The target is a DUF2924 domain-containing protein from an unclassified Massilia, and the sequence used here may be just one domain of it. Its site is a surface of β-strands and adjoining loops, where aromatic and aliphatic side chains lie among charged ones. The binder is a 78-residue minibinder. All structures and changes in binding described here come from a computer model's assessment of predicted interfaces, and none is measured.

Target sequence: MKNPMRQHAIDIPVSVHVFNDLCAYRERGGDRRDLAVLAETAIAHWLALQSQQPALYAGRRAISGYQWKNLFLPSGTLLRTRYRGKSYYAAVDGDDIVFEGHKMSPSEFVNALGGAARNAWQRIWILFPNEAKWLLAARLRHQND

Starting binder: DEDFDNIEVLRIPVINKATGERDLVVFELEFDRKKGTVDIHTLIFTKGGVVSLPPIHVPVSELDETIERILEPFIVLQ

Structure prediction before any mutation:
Amino acid sequence: MKNPMRQHAIDIPVSVHVFNDLCAYRERGGDRRDLAVLAETAIAHWLALQSQQPALYAGRRAISGYQWKNLFLPSGTLLRTRYRGKSYYAAVDGDDIVFEGHKMSPSEFVNALGGAARNAWQRIWILFPNEAKWLLAARLRHQND
Amino acid sequence: DEDFDNIEVLRIPVINKATGERDLVVFELEFDRKKGTVDIHTLIFTKGGVVSLPPIHVPVSELDETIERILEPFIVLQ
Repeated sequence: MKNPMRQHAIDIPVSVHVFNDLCAYRERGGDRRDLAVLAETAIAHWLALQSQQPALYAGRRAISGYQWKNLFLPSGTLLRTRYRGKSYYAAVDGDDIVFEGHKMSPSEFVNALGGAARNAWQRIWILFPNEAKWLLAARLRHQND
Repeated sequence: DEDFDNIEVLRIPVINKATGERDLVVFELEFDRKKGTVDIHTLIFTKGGVVSLPPIHVPVSELDETIERILEPFIVLQ
């Protein structure tokens, strides 16, 4: 059954975060398999789960999050903006950005504080759930283009 | 571009004593090193949604006590 030289393999792009987590799993857990074998095994396992319980998987997603144009913000992402010297924090909860109990867009979040309309991409800093560094949304937008 | 060395994020998994549910308490701590103060922003991820607490402004010397008070309704998991 072992055939690492499959003649009909394809490339599937994954996010840097998923790639790094996979590498960390190998290092932490002592799993010595090639990344390609590990990824194929993980996909096959996930597909088997979908086939076994399709009715229970209706509406289930591997990752919840808010899609902001080409930028995906996973559930648990923090958003920060400043207005008149004060910081305001929103969070992605499931598929929605929530600020003070209200679901809203990034533009609504920035502009709910009053004043002139502002560009949300230039005014929102993002902290992903498993990261320690705040990133300006505008910077992330260009990385995805 | 802001200096984020003055901002610390703490993510604290907890059990809510009143509901028995697993929640996540997130503190965003904004330090003002010139004044020796901190602004404490608290988000609680619950089964029913994300709850925001009113921000608290205290001297840094009161930070630990203030966090302990906010966490009194919870059992901290680690």

In the starting complex, the binder's Phe4, on the N-terminal loop, rests against the target's Arg80, Trp125 and Trp134. On the binder's first strand, Ile7 meets Arg80, and Val9 meets Leu127 and Trp134. Glu28 and Glu30 on its second strand and His41 on its third gather around the target's Tyr89. Farther along, the binder's Phe45 covers the target's Gly76 and Ala91, and Val50 lies against Asp93. Each mutant is made from the best design so far, called the parent, and is compared with it. Mutations always refer to binder residues.

With Val9Asp, the predicted association of the binder with the target deteriorates sharply. Valine in the first strand sits against the target's Leu127 and Trp134, whereas the aspartate mutant has no reliably predicted binding mode. A carboxylate is costly to strip of water, and these nonpolar neighbours probably offer it little in return. The starting design remains the parent.

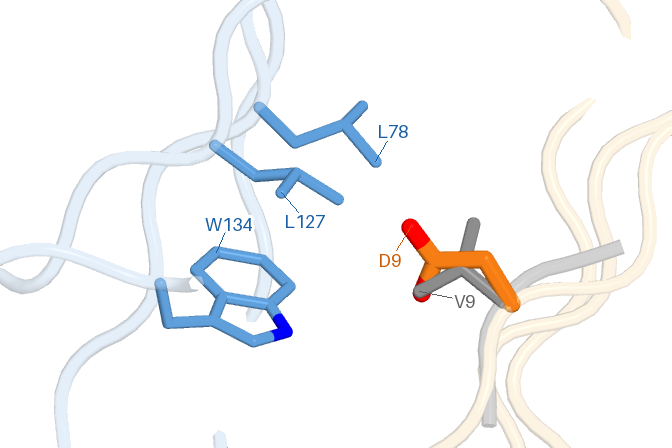
Val9Asp laid onto the parent's pose near the target's Leu78, Leu127 and Trp134, with the old side chain in gray, the new one in orange and target residues in blue. Throughout, dashed lines are the polar contacts of just the one model drawn; only those that persist from model to model count as bonds in the text.

The Val9Leu mutant's computed affinity for the target falls steeply, and it is set aside. The model again cannot settle on a placement, although leucine is just as plausible a hydrophobic partner for Leu127 and Trp134. Hydrophobicity alone therefore seems insufficient. Valine is shorter and branches at its β-carbon, a shape that suits a strand and may fit this space better.

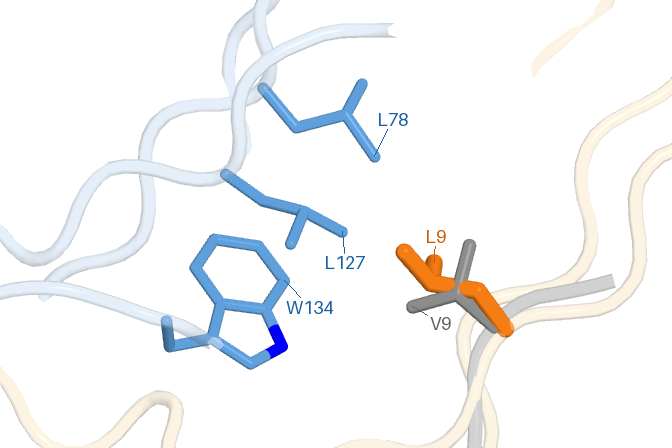
Val9Leu overlaid on the parent's pose, with the target's Leu78, Leu127 and Trp134.

Phe4Val/Glu28Trp is modelled as strongly affinity-reducing and is not kept. The pair shrinks the loop residue that touches the target's Arg80, Trp125 and Trp134, and puts a bulky indole where glutamate lies against Leu78 and Tyr89. No dependable complex emerges. Lost coverage at one position and crowding at the other are both possible, and this mutant cannot separate them.

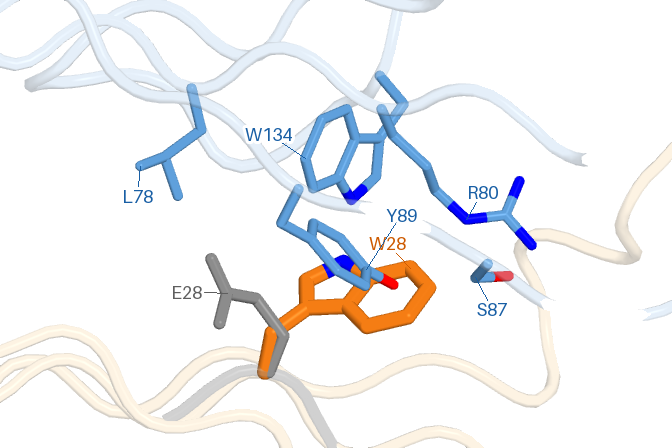
Glu28Trp placed on the parent's pose among the target's Leu78, Arg80, Ser87, Tyr89 and Trp134.

If His41Leu is applied to the binder, binding is expected to go down, so histidine stays. In the parent, this third-strand residue leans on the target's Tyr89, while the mutant's position on the target is uncertain. A flat, partly polar imidazole may suit the tyrosine ring better than a branched aliphatic group does.

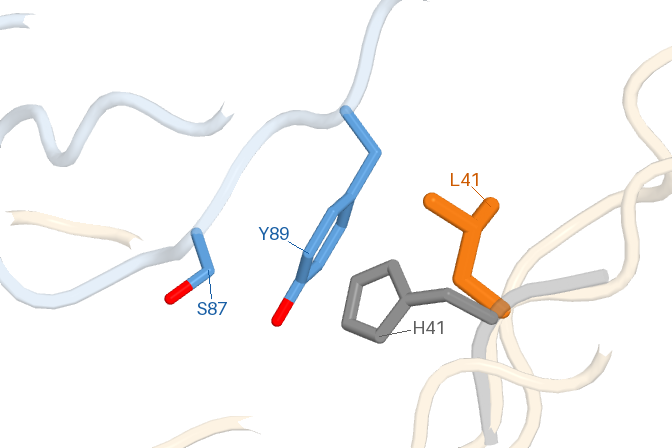
His41Leu superimposed on the parent's pose beside the target's Ser87 and Tyr89.

The binder is next changed by Glu2Ile/Phe4Arg, and what follows is a severe predicted impairment. Glu2 has no persistent target contact in the parent, while Phe4 lies against Arg80 and the tryptophans. The mutant yields no trustworthy arrangement and is dropped. Removing an acid and adding a base makes the loop more positive near the target's Arg80, which could be repulsive, but neither mutation is tested alone.

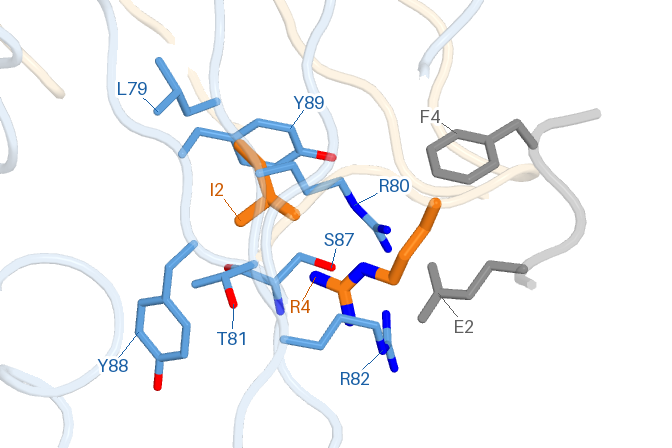
Glu2Ile/Phe4Arg laid onto the parent's pose, with target residues including Arg80, Arg82, Ser87 and Tyr89.

Arg11Lys/Glu28Lys is predicted to leave the binder much less able to bind the target. In the first strand, Arg11 only grazes the target's Leu127, Phe128, Pro129 and Glu131, and lysine preserves its charge. At position 28 the charge is reversed, next to Leu78 and Tyr89. That is the more drastic change chemically, but without a well-defined complex or separate mutants the loss belongs to the pair. The parent is unchanged.

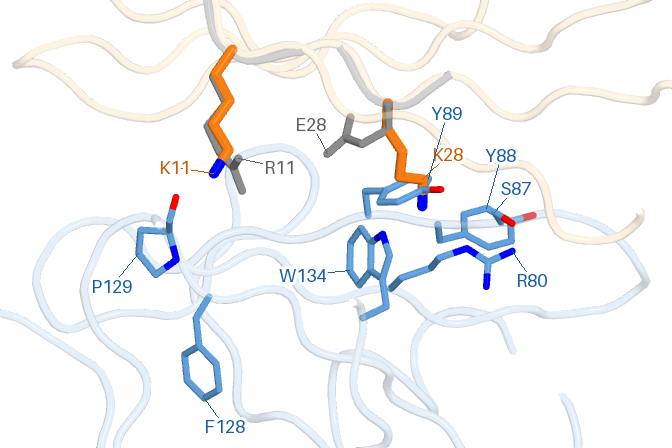
Arg11Lys/Glu28Lys overlaid on the parent's pose, with target residues including Arg80, Tyr89, Phe128, Pro129 and Trp134.

With Asp3Asn, the modelled association with the target improves, and this mutant becomes the parent. Neither aspartate nor asparagine makes lasting contact with the target from this loop position, so the contacts do not explain the gain. Removing a charge from a very acidic N-terminus might alter the conformations that the loop prefers.

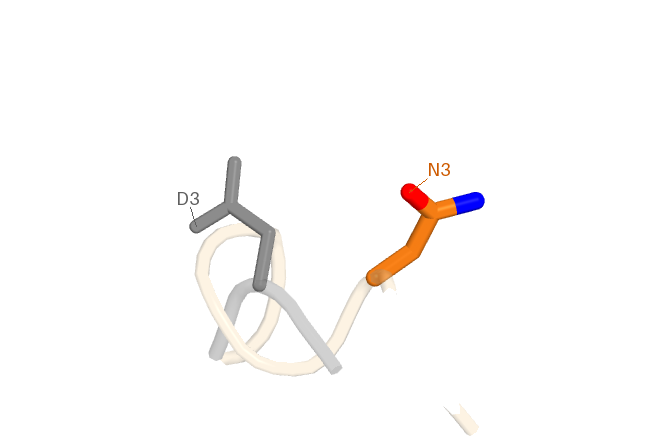
Asp3Asn, with no target residue near enough to be drawn.

The Phe4Pro mutant's predicted affinity decreases, and it is not adopted. In the Asn3 parent, Phe4 no longer holds a steady contact with the target, whereas proline settles against Trp125 and Trp134. Proline rings often pair well with tryptophan, so the new contacts do not account for the loss. An interface can look better at one residue and still fare worse as a whole.

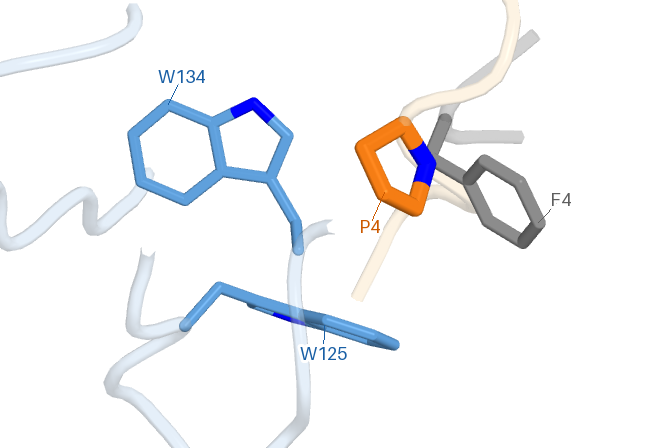
Phe4Pro beside the target's Trp125 and Trp134.

Val9Pro is computed to be strongly affinity-reducing, and valine is retained. Its contacts with the target's Leu127 and Trp134 give way to a complex that the model cannot place with any certainty. Proline lacks a backbone amide hydrogen and may distort the first strand here. With aspartate, leucine and proline all faring badly, the position seems to need valine's particular combination of size, nonpolar surface and strand preference.

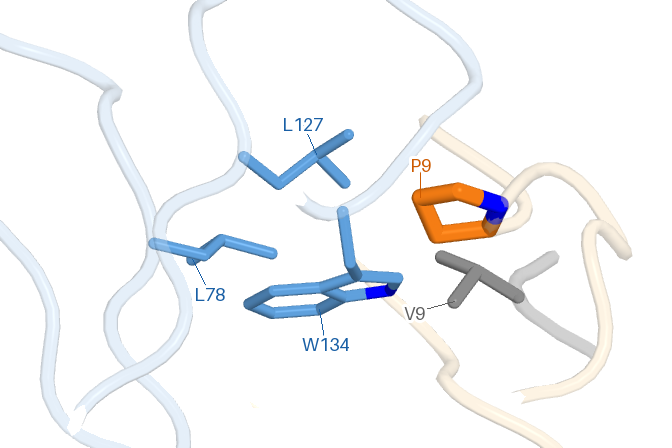
Val9Pro with the target's Leu78, Leu127 and Trp134.

If Phe45Met is introduced, predicted binding drops a long way. In the parent, this third-strand phenylalanine spreads over the target's Gly76, Leu78 and Ala91, while the discarded methionine mutant has no clear binding mode. Glycine and alanine leave a shallow nonpolar surface that a broad, rigid ring can cover. A narrow, flexible thioether chain probably covers it less well.

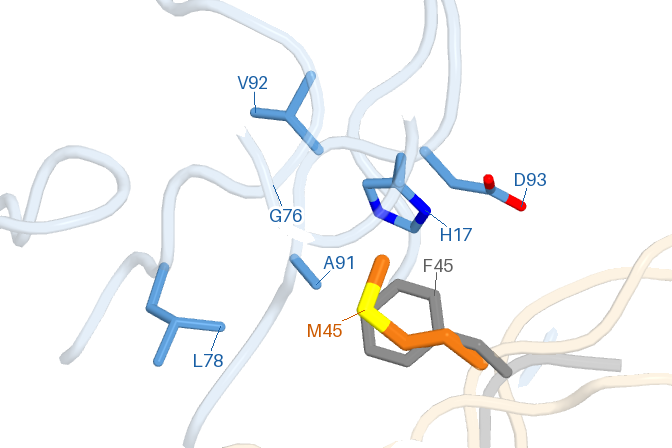
Phe45Met near target residues including Gly76, Leu78, Ala91 and Asp93.

The binder is changed by Glu28Pro, and the result is a large predicted enhancement that makes this mutant the parent. Glutamate in the second strand touches both the target's Leu78 and Tyr89, and proline keeps only the contact with Tyr89. The benefit may come from replacing a charge in a largely nonpolar setting with a compact ring that can sit against tyrosine. Proline also restricts the backbone, which often harms a strand but could favor a useful local shape here.

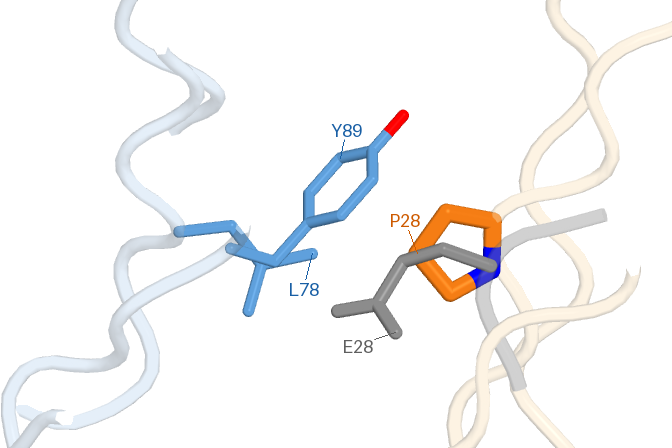
Glu28Pro next to the target's Leu78 and Tyr89.

Glu2Asp is expected to leave the binder about as able to bind as before. In the current parent, Glu2 forms a salt bridge with the target's Arg82. Aspartate pairs with both Arg80 and Arg82, lies against Arg82 and hydrogen-bonds to Trp125. These extra interactions bring no clear gain, perhaps because polar contacts on an exposed loop compete with water. Glu2 stays.

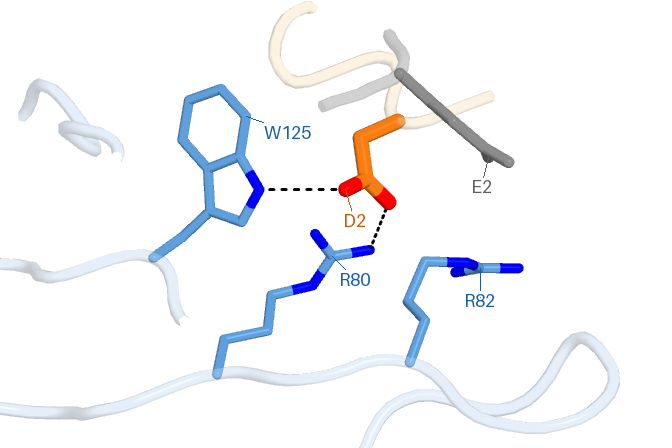
Glu2Asp with the target's Arg80, Arg82 and Trp125.

With Leu24Phe/Val50Ala, the computed association weakens greatly, and the parent stands. Position 24, in the second strand, has no regular contact with the target in either form. In the fourth strand, alanine preserves Val50's backbone hydrogen bond and its contact with the target's Asp93, but no longer reaches Ala91. That lost nonpolar contact is a plausible cause, although the larger residue at 24 could also disturb the binder's own fold.

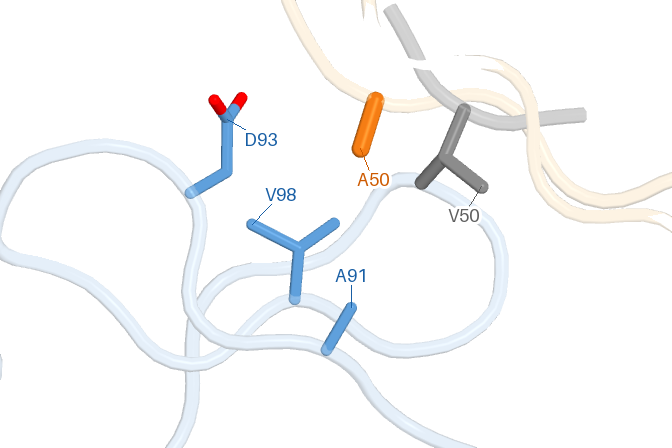
Val50Ala near the target's Ala91, Asp93 and Val98.

The Asp1Ser mutant's modelled affinity is essentially maintained, and it does not replace the parent. The N-terminal aspartate only brushes the target's Arg82 and Trp125, and serine keeps a faint contact with Trp125. With so little engagement in this parent, the terminal side chain appears able to give up its charge at little cost.

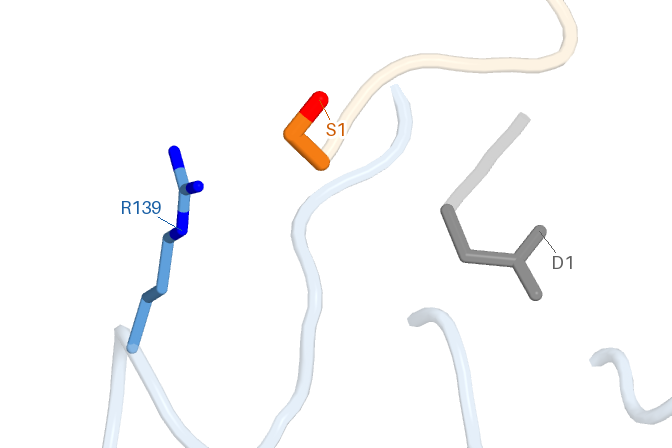
Asp1Ser with the parent laid onto the mutant's pose, alongside the target's Arg139.

Pro28Phe is predicted to be affinity-reducing, so proline is kept. Phenylalanine reaches the target's Leu78 and Trp134 as well as Tyr89, but elsewhere the binder's Phe45 loses its contact with Gly76. The larger ring may nudge the binder out of its preferred seat, and it also gives up proline's backbone constraint. Touching more of the target is not in itself an advantage at this position.

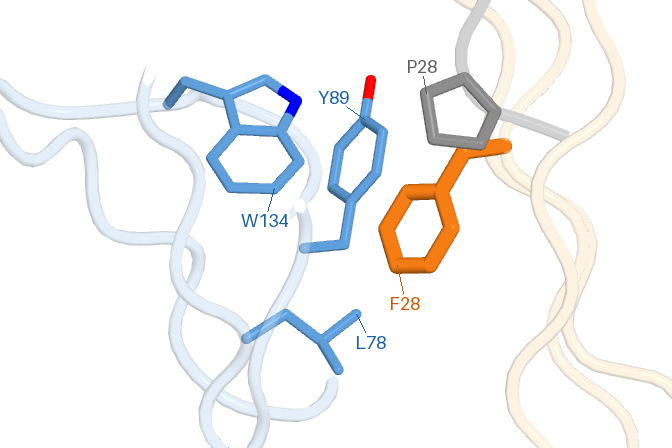
Pro28Phe among the target's Leu78, Tyr89 and Trp134.

If Glu30Val is applied, binding is expected to decline sharply. In the parent, this second-strand glutamate forms a salt bridge with the target's Arg80, hydrogen-bonds to Ser87 and Tyr89, and lies along the tyrosine. Valine can make none of those polar bonds and only skims Tyr89. The binder's Glu2 gains a contact with Trp125, which evidently does not compensate. The site seems to call for a carboxylate with enough reach, and Glu30 is retained.

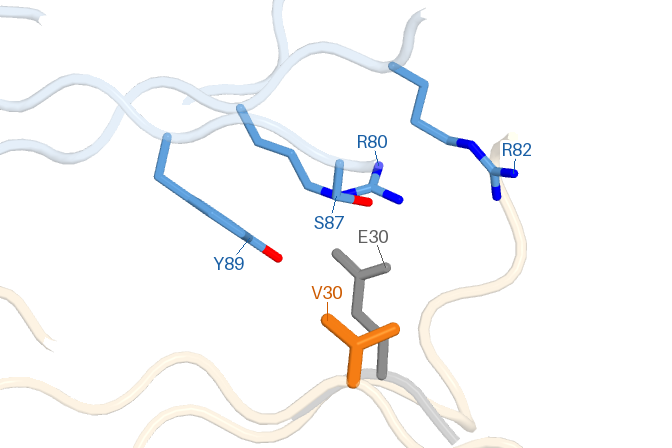
Glu30Val facing the target's Arg80, Arg82, Ser87 and Tyr89.

The binder is changed by Leu43Arg, and a heavy predicted loss of binding follows. Leucine in the third strand rests on the target's Tyr89, between the binder's His41 and Phe45, whereas the arginine mutant gives no credible docking arrangement. A long, charged side chain is probably hard to accommodate in this closely fitted part of the interface. Leucine stays.

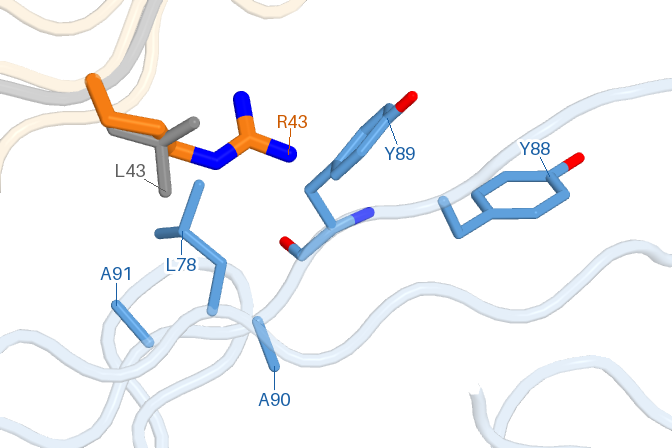
Leu43Arg superimposed on the parent's pose, with target residues including Leu78, Tyr89 and Ala91.

Asp1Ala/Glu30Lys is predicted to leave the binder less able to bind, and it is not carried forward. Alanine loses the aspartate's glancing contacts with the target's Arg82 and Trp125. Lysine gives up Glu30's bonds to Arg80, Ser87 and Tyr89 and brings a positive charge close to Arg82, while the binder's Ile7 picks up a contact with Trp134. The earlier single mutants at positions 1 and 30 make the charge reversal the likelier cause, though it is not isolated here.

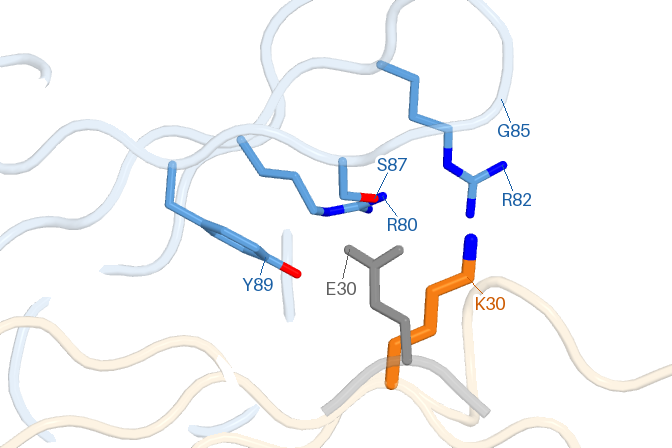
Glu30Lys near target residues including Arg80, Arg82, Ser87 and Tyr89.

With Phe4Pro/Thr66Ser, the predicted association improves, and the mutant becomes the parent. Phe4 in the preceding parent lies against the target's Trp125 and Trp134. Proline keeps both contacts, and the binder's Ile7 now also meets Trp134. Position 66, in the binder's helix, stays clear of the target as either threonine or serine. Phe4Pro alone was unfavorable before Pro28 was present, so the difference may reflect that background, Thr66Ser or both. Neither mutation can take the credit alone.

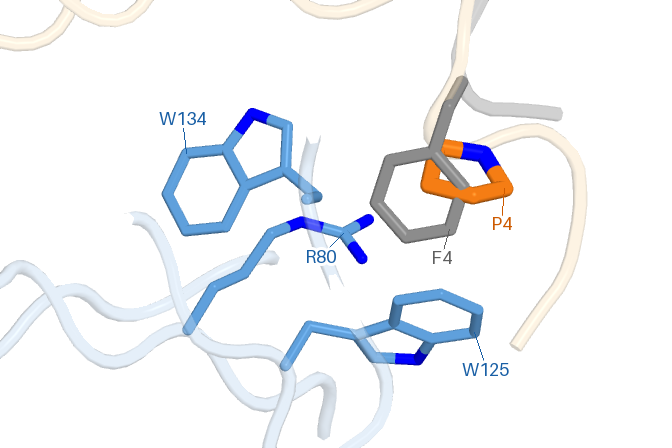
Phe4Pro with the target's Arg80, Trp125 and Trp134.

The best design overall is this last parent, Asp3Asn/Phe4Pro/Glu28Pro/Thr66Ser. It is predicted to bind far better than the starting design, and its interface is modelled with confidence.

Final binder: DENPDNIEVLRIPVINKATGERDLVVFPLEFDRKKGTVDIHTLIFTKGGVVSLPPIHVPVSELDESIERILEPFIVLQ

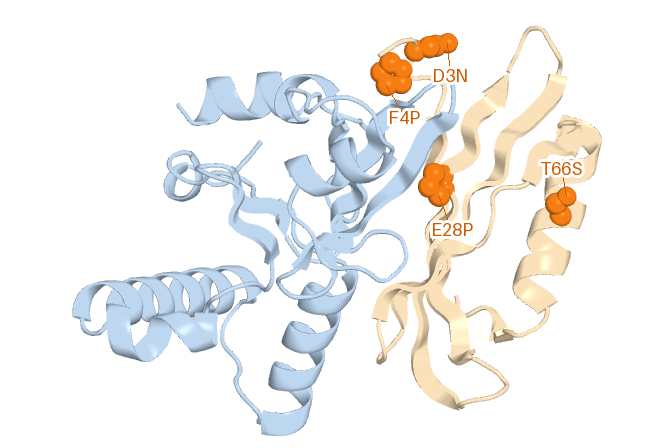
The whole final complex, with the target in pale blue, the binder in pale orange and the side chains that differ from the start as orange spheres.

On this target, the predictions favor closely fitted side chains over the nonpolar strand surface. Around the target's Tyr89, they favor compact Pro28, the ring of His41 and uncharged Leu43, together with an acidic Glu30 that hydrogen-bonds to Tyr89 and Ser87 near Arg80. The shallow patch at Gly76, Leu78 and Ala91 is best served by the broad ring of Phe45, and Leu127 and Trp134 by small, β-branched Val9. Val50 beside Ala91 and Asp93 is worth keeping, though the evidence comes from a double mutant.

The binder's N-terminal loop appears more adaptable. In the final model, Pro4 lies against the target's Trp125 and Trp134, Asp1 and Glu2 pair with Arg82, and Asp1 also reaches Arg80. However, adding salt bridges in this loop brings no clear predicted gain, Asn3 helps without a steady contact, and Pro4 is favored only in the combination tested. The predictions argue against charge at positions 9 and 43, aspartate's replacement by assumption of fit alone being no safer than leucine or proline at 9, and against extra bulk at 28, leucine at 41, a flexible substitute for Phe45, and any loss or reversal of the charge at 30.